Researcher: A histidine sits amid the helices of this site, with small nonpolar residues nearby and acidic ones around the rim. The target is a DUF7674 domain-containing protein from Candidatus Methanoperedens nitroreducens.

Target sequence: MIYCEIVNILLGRFPHYLASSEIEHCDFDLPHVVYANFGRYFNRIVSEANNPISNPEIVEICKFLDEMAVSEDKNVVDLLGAGFFEAVISDKKPTVEKSLKTLNALLHEDAKRVLKQVAE

Our starting minibinder: EDLRYIVRRIAEEGDLEEIRELLRYYYEKYIDPKNGNEDPENIKIFRIILRAYMDKYDEERELAQ

The predicted pose of the binder on its target:
């Protein structure tokens, strides 16, 4: 996946995010804003799920994050950390705790490494 | 140096629109890969602005509830 397509790829793959309140008034010209709002969206759906690791959308989001983490485009990997993960960990502490547990259960090694660098 | 002052001022005092416009300005000048700028300090400053944006974003959503 390449950086210049990354916003369109995200919105095409997750139509529930495209319809969500988190993306309301979002400027699609700023990839980091789109992905930060996606991080808040992730936190909300995790907080609402009884069992996040079995939730199909959460599983698909984590697969997408894994795809970003192994991208040869450094800007995609940087966006994963500085946009998405930054927004996940900067939320309210009980929400962050549940999201981190979910991410650690579902993400592969490369994406977890990016997450750990941001959380430190 | 003038940019760091402006960043701090808008991040502390700006509304959501002002912080978003600062994000756009900084992105277009320093972060967008088309500009070829790879100074790692740029991303550090951009993350500070983005954190301020998300803080203000959260505040507005809580008030709307």
């Amino acid at each position: 996946m390449i950086y210049c397509e990354i916003v369109n790829i995200l919105l095409g793959r997750f139509p529930h995010y495209l319809a969500s309140s988190e993306i309301e008034h979002c400027d699609f010209d700023l990839p980091h804003v789109v992905y930060a709002n996606f991080g808040r969206y992730f936190n909300r759906i995790v907080s609402e799920a009884n069992n996040p690791i079995s939730n199909p959308e959460i599983v698909e989001i984590c697969k997408f994050l894994d795809e970003m983490a192994v991208s040869e485009d450094k800007n995609v990997v940087d966006l994963l950390g500085a946009g998405f993960f930054e927004a996940v960990i900067s939320d309210k502490k009980p929400t962050v705790e549940k999201s981190l547990k979910t991410l650690n259960a579902l993400l592969h090694e490369d994406a977890k490494r990016v997450l750990k660098q941001v959380a430190e | 140096e003038d940019l760091r002052y402006i960043v701090r001022r808008i991040a502390e005092e700006g509304d959501l629109e002002e912080i978003r416009e600062l994000l756009r300005y900084y992105y277009e000048k320093y972060i967008d890969p088309k500009n070829g700028n790879e100074d790692p300090e740029n991303i550090k400053i951009f993350r500070i602005i983005l954190r301020a944006y998300m803080d203000k974003y959260d505040e507005e959503r809580e008030l709307a509830q």

Modeller: That histidine is the target's His32, and the binder's second and third helices lie around it. Every structure and binding effect here is predicted, not measured. Substitutions are always in the binder, and the partners we name for them belong to the target.

Researcher: Take Tyr27 to Phe with Met54 to Gln. Tyr27 hydrogen-bonds to Tyr3 and rests on Leu30, Pro31 and His32, while Met54 lies against Ala36 and Arg40. Is the variant predicted to bind more strongly?

Modeller: No, it appears far weaker, with no reliable placement on the target. Phe lacks the hydroxyl and Gln is more polar than Met, so either could be responsible. The start remains the working design.

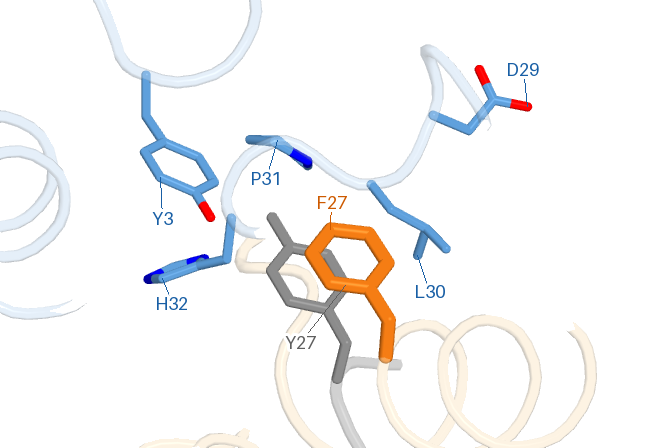
Tyr27 to Phe near Tyr3 and His32, with the old side chain gray, the new one orange and target residues blue. Dashes in these pictures mark polar contacts in a single prediction; some don't hold up in repeat predictions, and the text doesn't count them.

Researcher: What happens with Leu23 to Phe, Arg51 to Lys and Arg61 to Asn? Leu23 grazes Leu30 and Val33, and the arginines form salt bridges with Glu86 and Glu22, respectively.

Modeller: Predicted binding gets much weaker, and no convincing complex forms. Added bulk or shortened reach could be the cause.

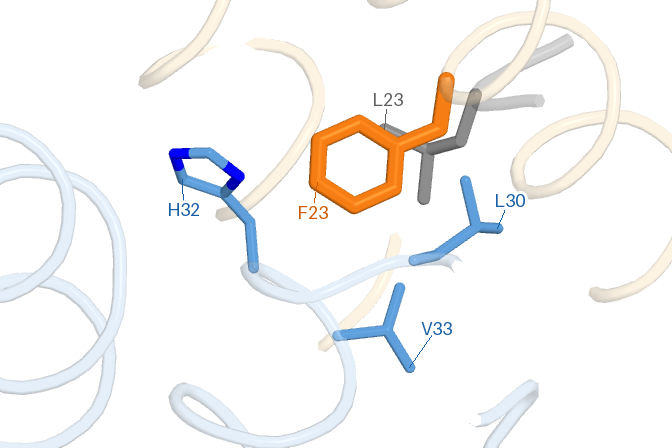
Leu23 to Phe beside Leu30, His32 and Val33.

Researcher: Consider Arg20 to Glu, Met54 to Tyr and Asp58 to Glu. Arg20 brushes His25, Asp27 and Leu30, Met54 covers Ala36 and Arg40, and Asp58 pairs with Arg40. Is modelled binding tighter?

Modeller: No, it is far weaker, and the binder's position becomes uncertain. An acid near Asp27 or a ring crowding Ala36 might explain it.

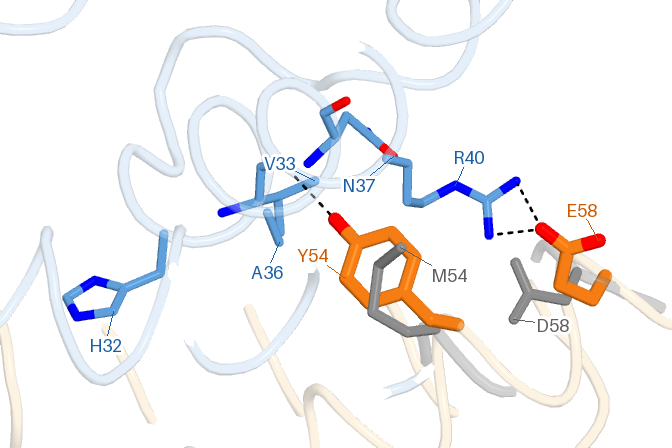
Met54 to Tyr and Asp58 to Glu near Ala36, Asn37 and Arg40.

Researcher: Now Arg47 to Gly, Leu50 to Trp and Tyr57 to Asn. Arg47 meets Ala82 and Glu86, Leu50 sits on His32 and Ala36, and Tyr57 touches Glu22 and Asn37, hydrogen-bonding to the Glu22 backbone. Gain, loss or wash?

Modeller: A large predicted loss, without a dependable pose. Trp may be too big, and Gly can destabilize a helix, but neither is isolated.

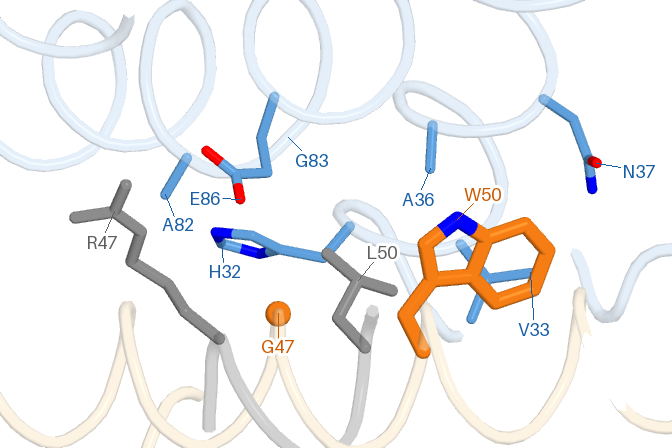
Leu50 to Trp and Arg47 to Gly near His32, Ala36 and Glu86.

Researcher: Should Arg24 to Met, Tyr27 to Ala and Arg47 to Met strengthen binding? Arg24 pairs with Asp27 and Asp29, Tyr27 spans Tyr3 and His32, and Arg47 pairs with Glu86.

Modeller: No, it appears far weaker, with no settled docking. Losing two positive charges and an aromatic ring probably removes too much.

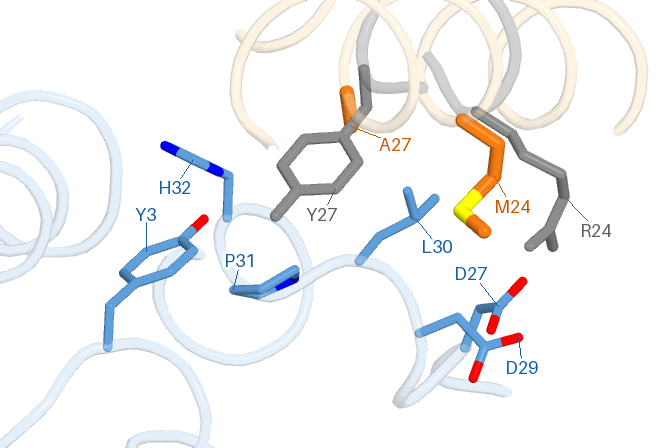
Arg24 to Met and Tyr27 to Ala, overlaid on the earlier pose near Asp27, Asp29 and His32.

Researcher: What happens with Tyr57 to Leu alone, replacing the ring against Glu22 and Asn37?

Modeller: Predicted binding improves greatly, making this the working design. Leu57 touches His25. The binder's Arg61 trades its Glu22 salt bridge for hydrogen bonds to Asn37 and the Glu22 backbone, and no longer sits near the target's positive Arg44. The smaller side chain may give Arg61 room to settle.

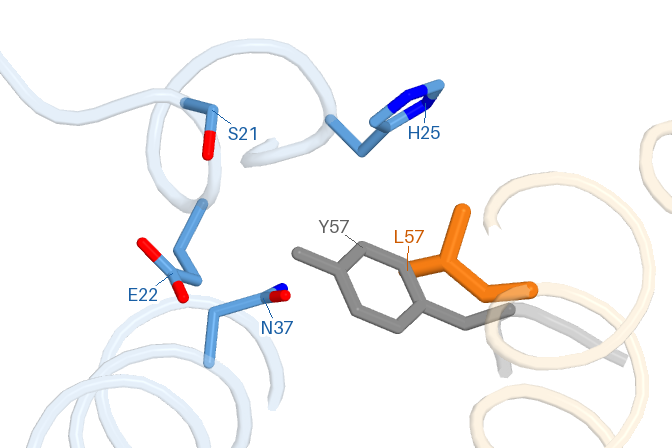
Tyr57 to Leu among Glu22, His25 and Asn37.

Researcher: Do Ala11 to Val, Glu38 to Lys and Asp39 to Thr tighten modelled binding? Of these, only Glu38 reaches the target, skimming Lys74.

Modeller: Yes, it is tighter, and all three carry forward. Lys38 hydrogen-bonds to Asn75 and pairs with Asp78, while the binder's Arg47 gains a hydrogen bond to the target's Val118 backbone. Removing negative charge near Asp78 may help, though the credit can't be divided.

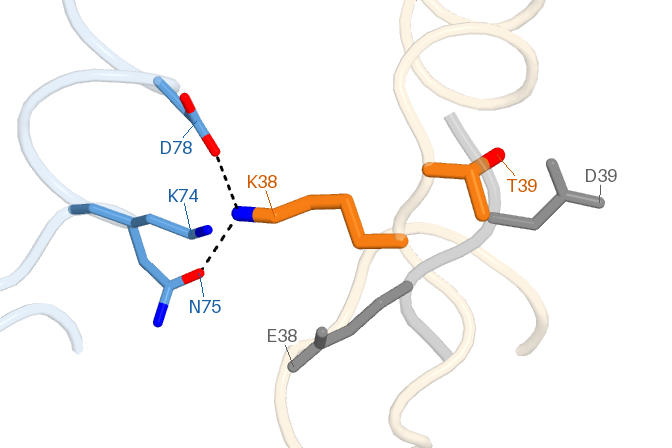
Glu38 to Lys and Asp39 to Thr near Lys74, Asn75 and Asp78.

Researcher: Leu23 barely reaches Val33, and Tyr53 leans on it. Leu23 to Met with Tyr53 to Ile: gain, loss or wash?

Modeller: A large predicted loss. Both new residues touch Val33, and Met23 adds Leu30, but the binder's Tyr27 slips off the target's Leu30 and Pro31. The new packing may displace a better arrangement.

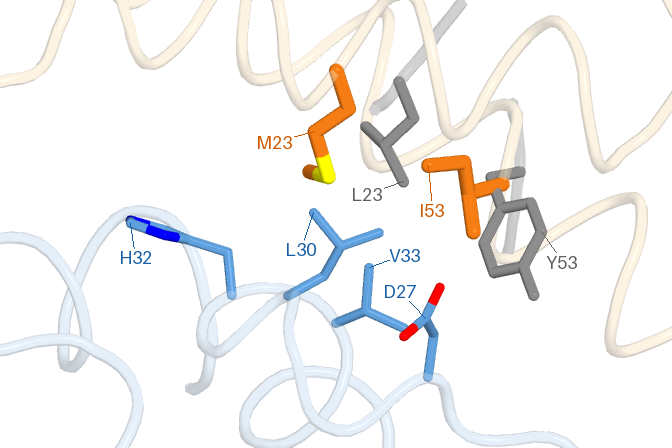
Leu23 to Met and Tyr53 to Ile around Leu30 and Val33.

Researcher: Are Leu50 to Phe, Tyr53 to Phe and Asp58 to Glu predicted to strengthen binding? The originals contact His32 and Ala36, Val33, and Arg40, respectively.

Modeller: No, it appears far weaker, and no trustworthy pose emerges. As with Trp, a ring at position 50 may not fit, though Glu58 has also appeared in an earlier large loss.

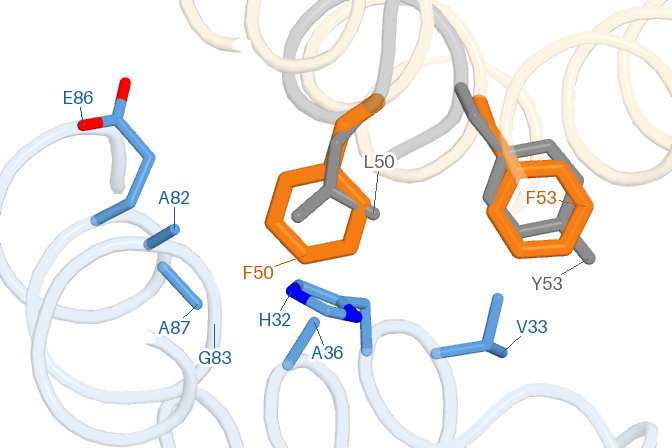
Leu50 to Phe and Tyr53 to Phe near His32, Val33 and Ala36.

Researcher: Arg20 now forms a salt bridge with Asp27. What happens with Arg20 to Lys?

Modeller: Nothing really; predicted binding is roughly unchanged, so Arg stays. Lys makes the same bridge.

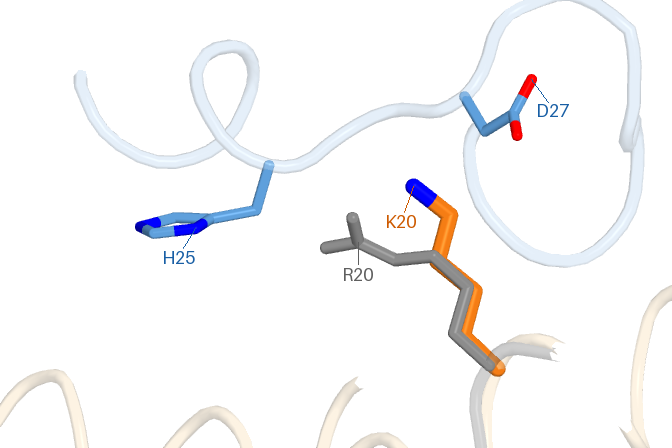
Arg20 to Lys beside His25 and Asp27.

Researcher: Do Ile43 to Gly and Arg47 to Asp tighten modelled binding? Ile43 grazes Asp78 and Ala82, while Arg47 engages Ala82, Glu86 and Val118.

Modeller: No, it is essentially unchanged, and neither is kept. Gly43 makes no steady contact and Asp47 only brushes Ala82, so the lost interactions seem dispensable here.

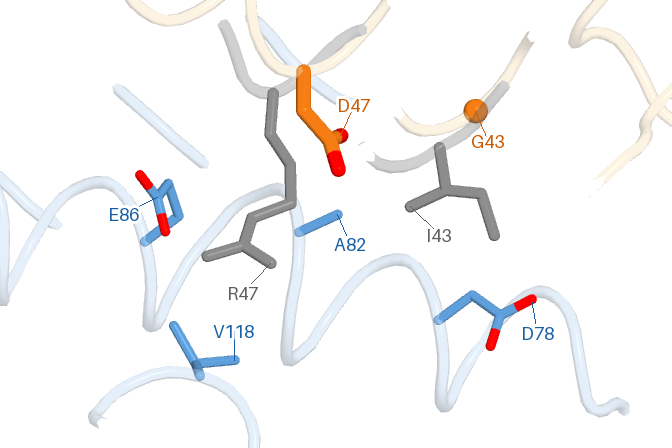
Arg47 to Asp and Ile43 to Gly near Ala82, Glu86 and Val118.

Researcher: Ala52 has no steady partner. Ala52 to Ser: gain, loss or wash?

Modeller: A predicted wash, so Ala stays. Ser also remains clear of the target.

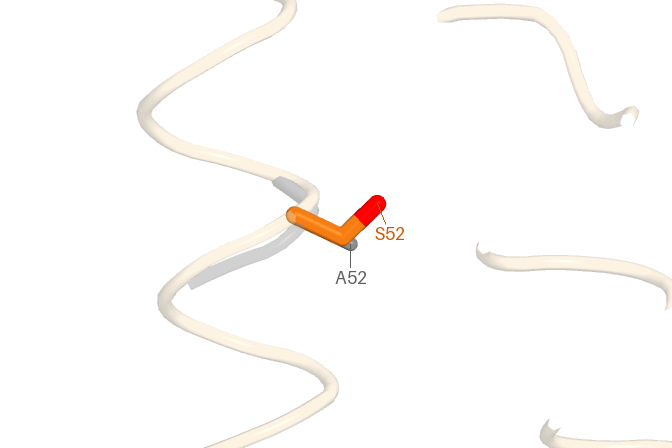
Ala52 to Ser, with no target residue close enough to draw.

Researcher: Lys38 holds Asn75 and Asp78. Is Lys38 to Arg expected to bind more strongly?

Modeller: No, it appears weaker. Arg keeps both interactions. The binder's Arg47 loses its bond to the target's Val118, but that seemed dispensable, so the contacts don't explain the drop.

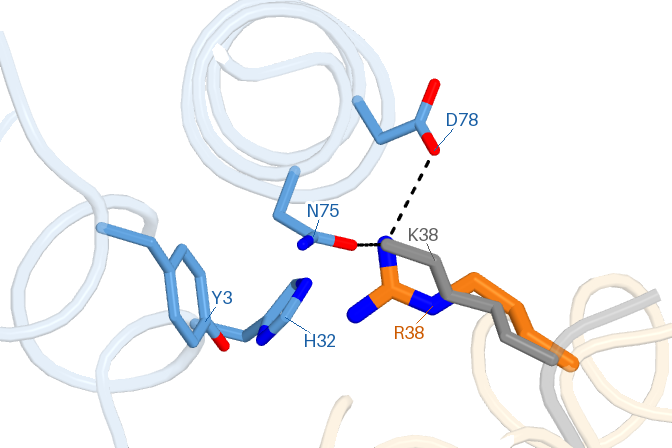
Lys38 to Arg beside Asn75 and Asp78.

Researcher: What happens with Arg20 to Asn and Lys38 to Asn, replacing the partners of Asp27 and Asp78?

Modeller: Predicted binding barely moves, and the working design stands. Both salt bridges vanish, though Asn38 still hydrogen-bonds to Asn75. Such bridges may add little when water competes for them.

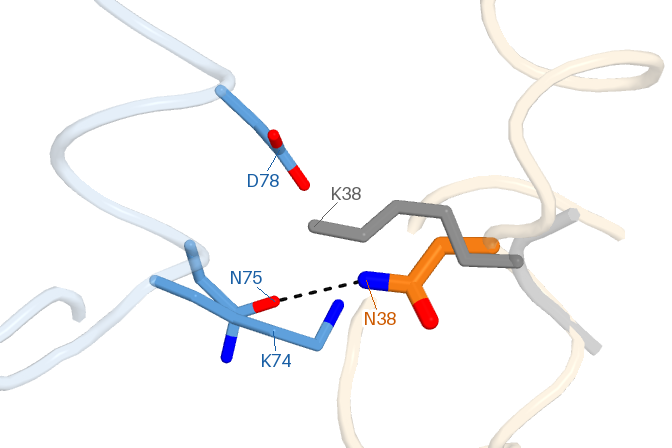
Lys38 to Asn near Lys74, Asn75 and Asp78.

Researcher: Ile31 only just touches His32. Does Ile31 to Glu tighten modelled binding?

Modeller: No, it is far weaker. Glu31 presses against His32, plausibly putting a charge where it can't stay well hydrated. More contact need not mean better contact.

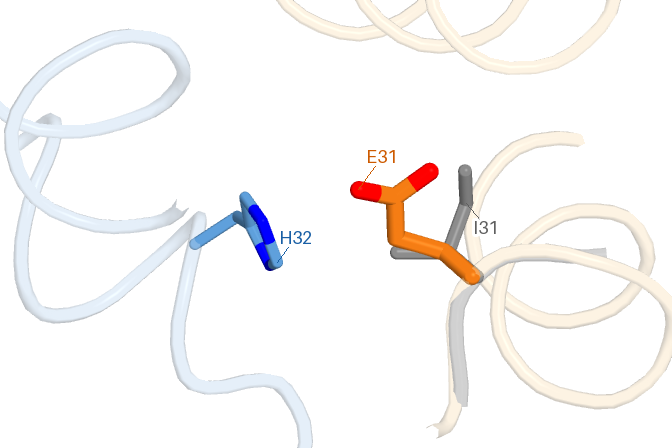
Ile31 to Glu beside His32.

Researcher: Arg20 to Lys, Glu21 to Lys and Ile48 to Leu: gain, loss or wash? Only Arg20 has a steady partner, Asp27.

Modeller: A predicted wash, so none is adopted. Lys20 preserves the bridge, and the others stay off the target.

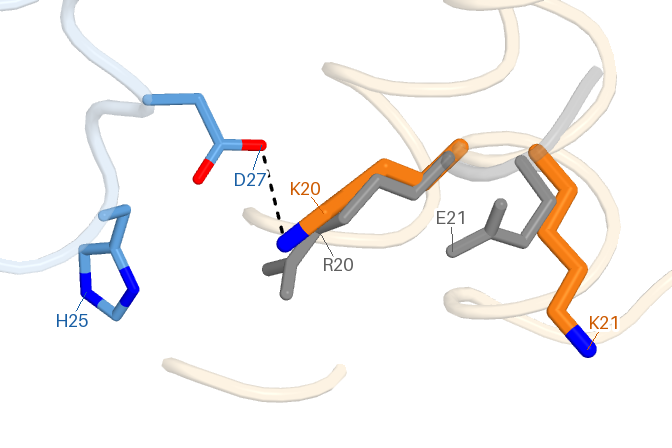
Arg20 to Lys and Glu21 to Lys near His25 and Asp27.

Researcher: Should Glu1 to Ser with Asp55 to Asn strengthen binding? Glu1 has no steady contact, and Asp55 pairs with Arg40.

Modeller: Yes, it appears stronger, and both join the working design. Asn55 hydrogen-bonds to Arg40, while Ser1 stays clear. Shedding negative charge may suit this rather acidic site, but neither substitution is isolated.

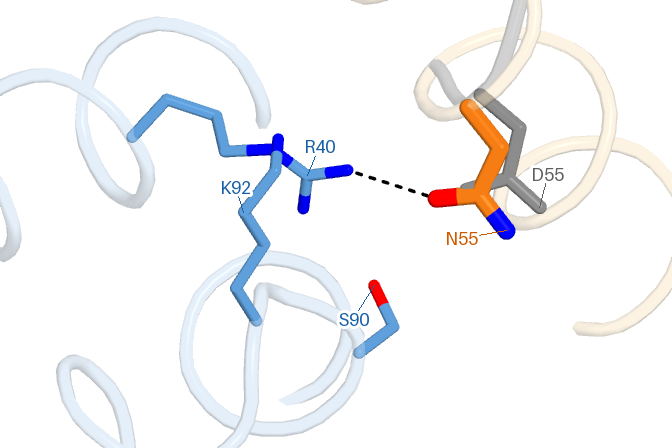
Asp55 to Asn near Arg40, Ser90 and Lys92.

Researcher: What happens with Glu28 to Asp and Lys38 to Glu? Glu28 has no steady partner, while Lys38 meets Asn75 and Asp78.

Modeller: Predicted binding gets weaker. Asp28 stays off the target, and Glu38 pairs with Lys74 but sits near Asp78. Repulsion there is plausible, given that neutral Asn was tolerated.

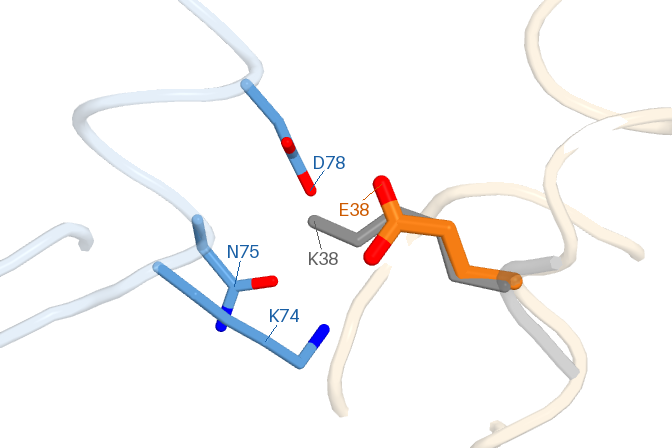
Lys38 to Glu among Lys74, Asn75 and Asp78.

Researcher: Which design comes out best?

Modeller: The one with Ser1, Val11, Lys38, Thr39, Asn55 and Leu57. It has a confident modelled interface and is predicted to bind far better than the start.

Its sequence: SDLRYIVRRIVEEGDLEEIRELLRYYYEKYIDPKNGNKTPENIKIFRIILRAYMNKLDEERELAQ

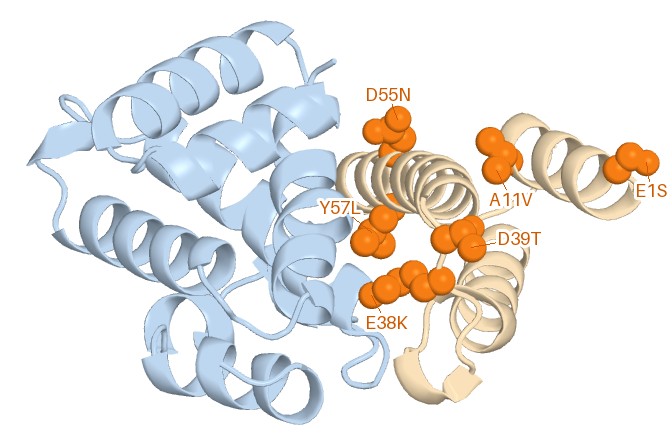
The final complex, with the target pale blue, the binder pale orange and changed side chains as orange spheres.

Researcher: So what does this target want?

Modeller: The predictions favor keeping the binder's Tyr27, Phe46, Leu50, Tyr53 and Met54 packed over the target's stretch from Leu30 to Ala36, though Phe46 is never varied and the others change only in combinations. Around that core, the binder's Arg24 and Arg51 meet target acids, Asn55 and Asp58 meet Arg40, and Arg61 bonds to Glu22 and Asn37.

The clearest preference is Leu over Tyr at binder position 57. Position 38 favors Lys or Asn over Arg or Glu, while 20 and 47 look tolerant in some combinations. Above all, the predictions argue against an acid at 31, beside the target's His32, and more tentatively against rings at 50 or reshaping 23 and 53 together.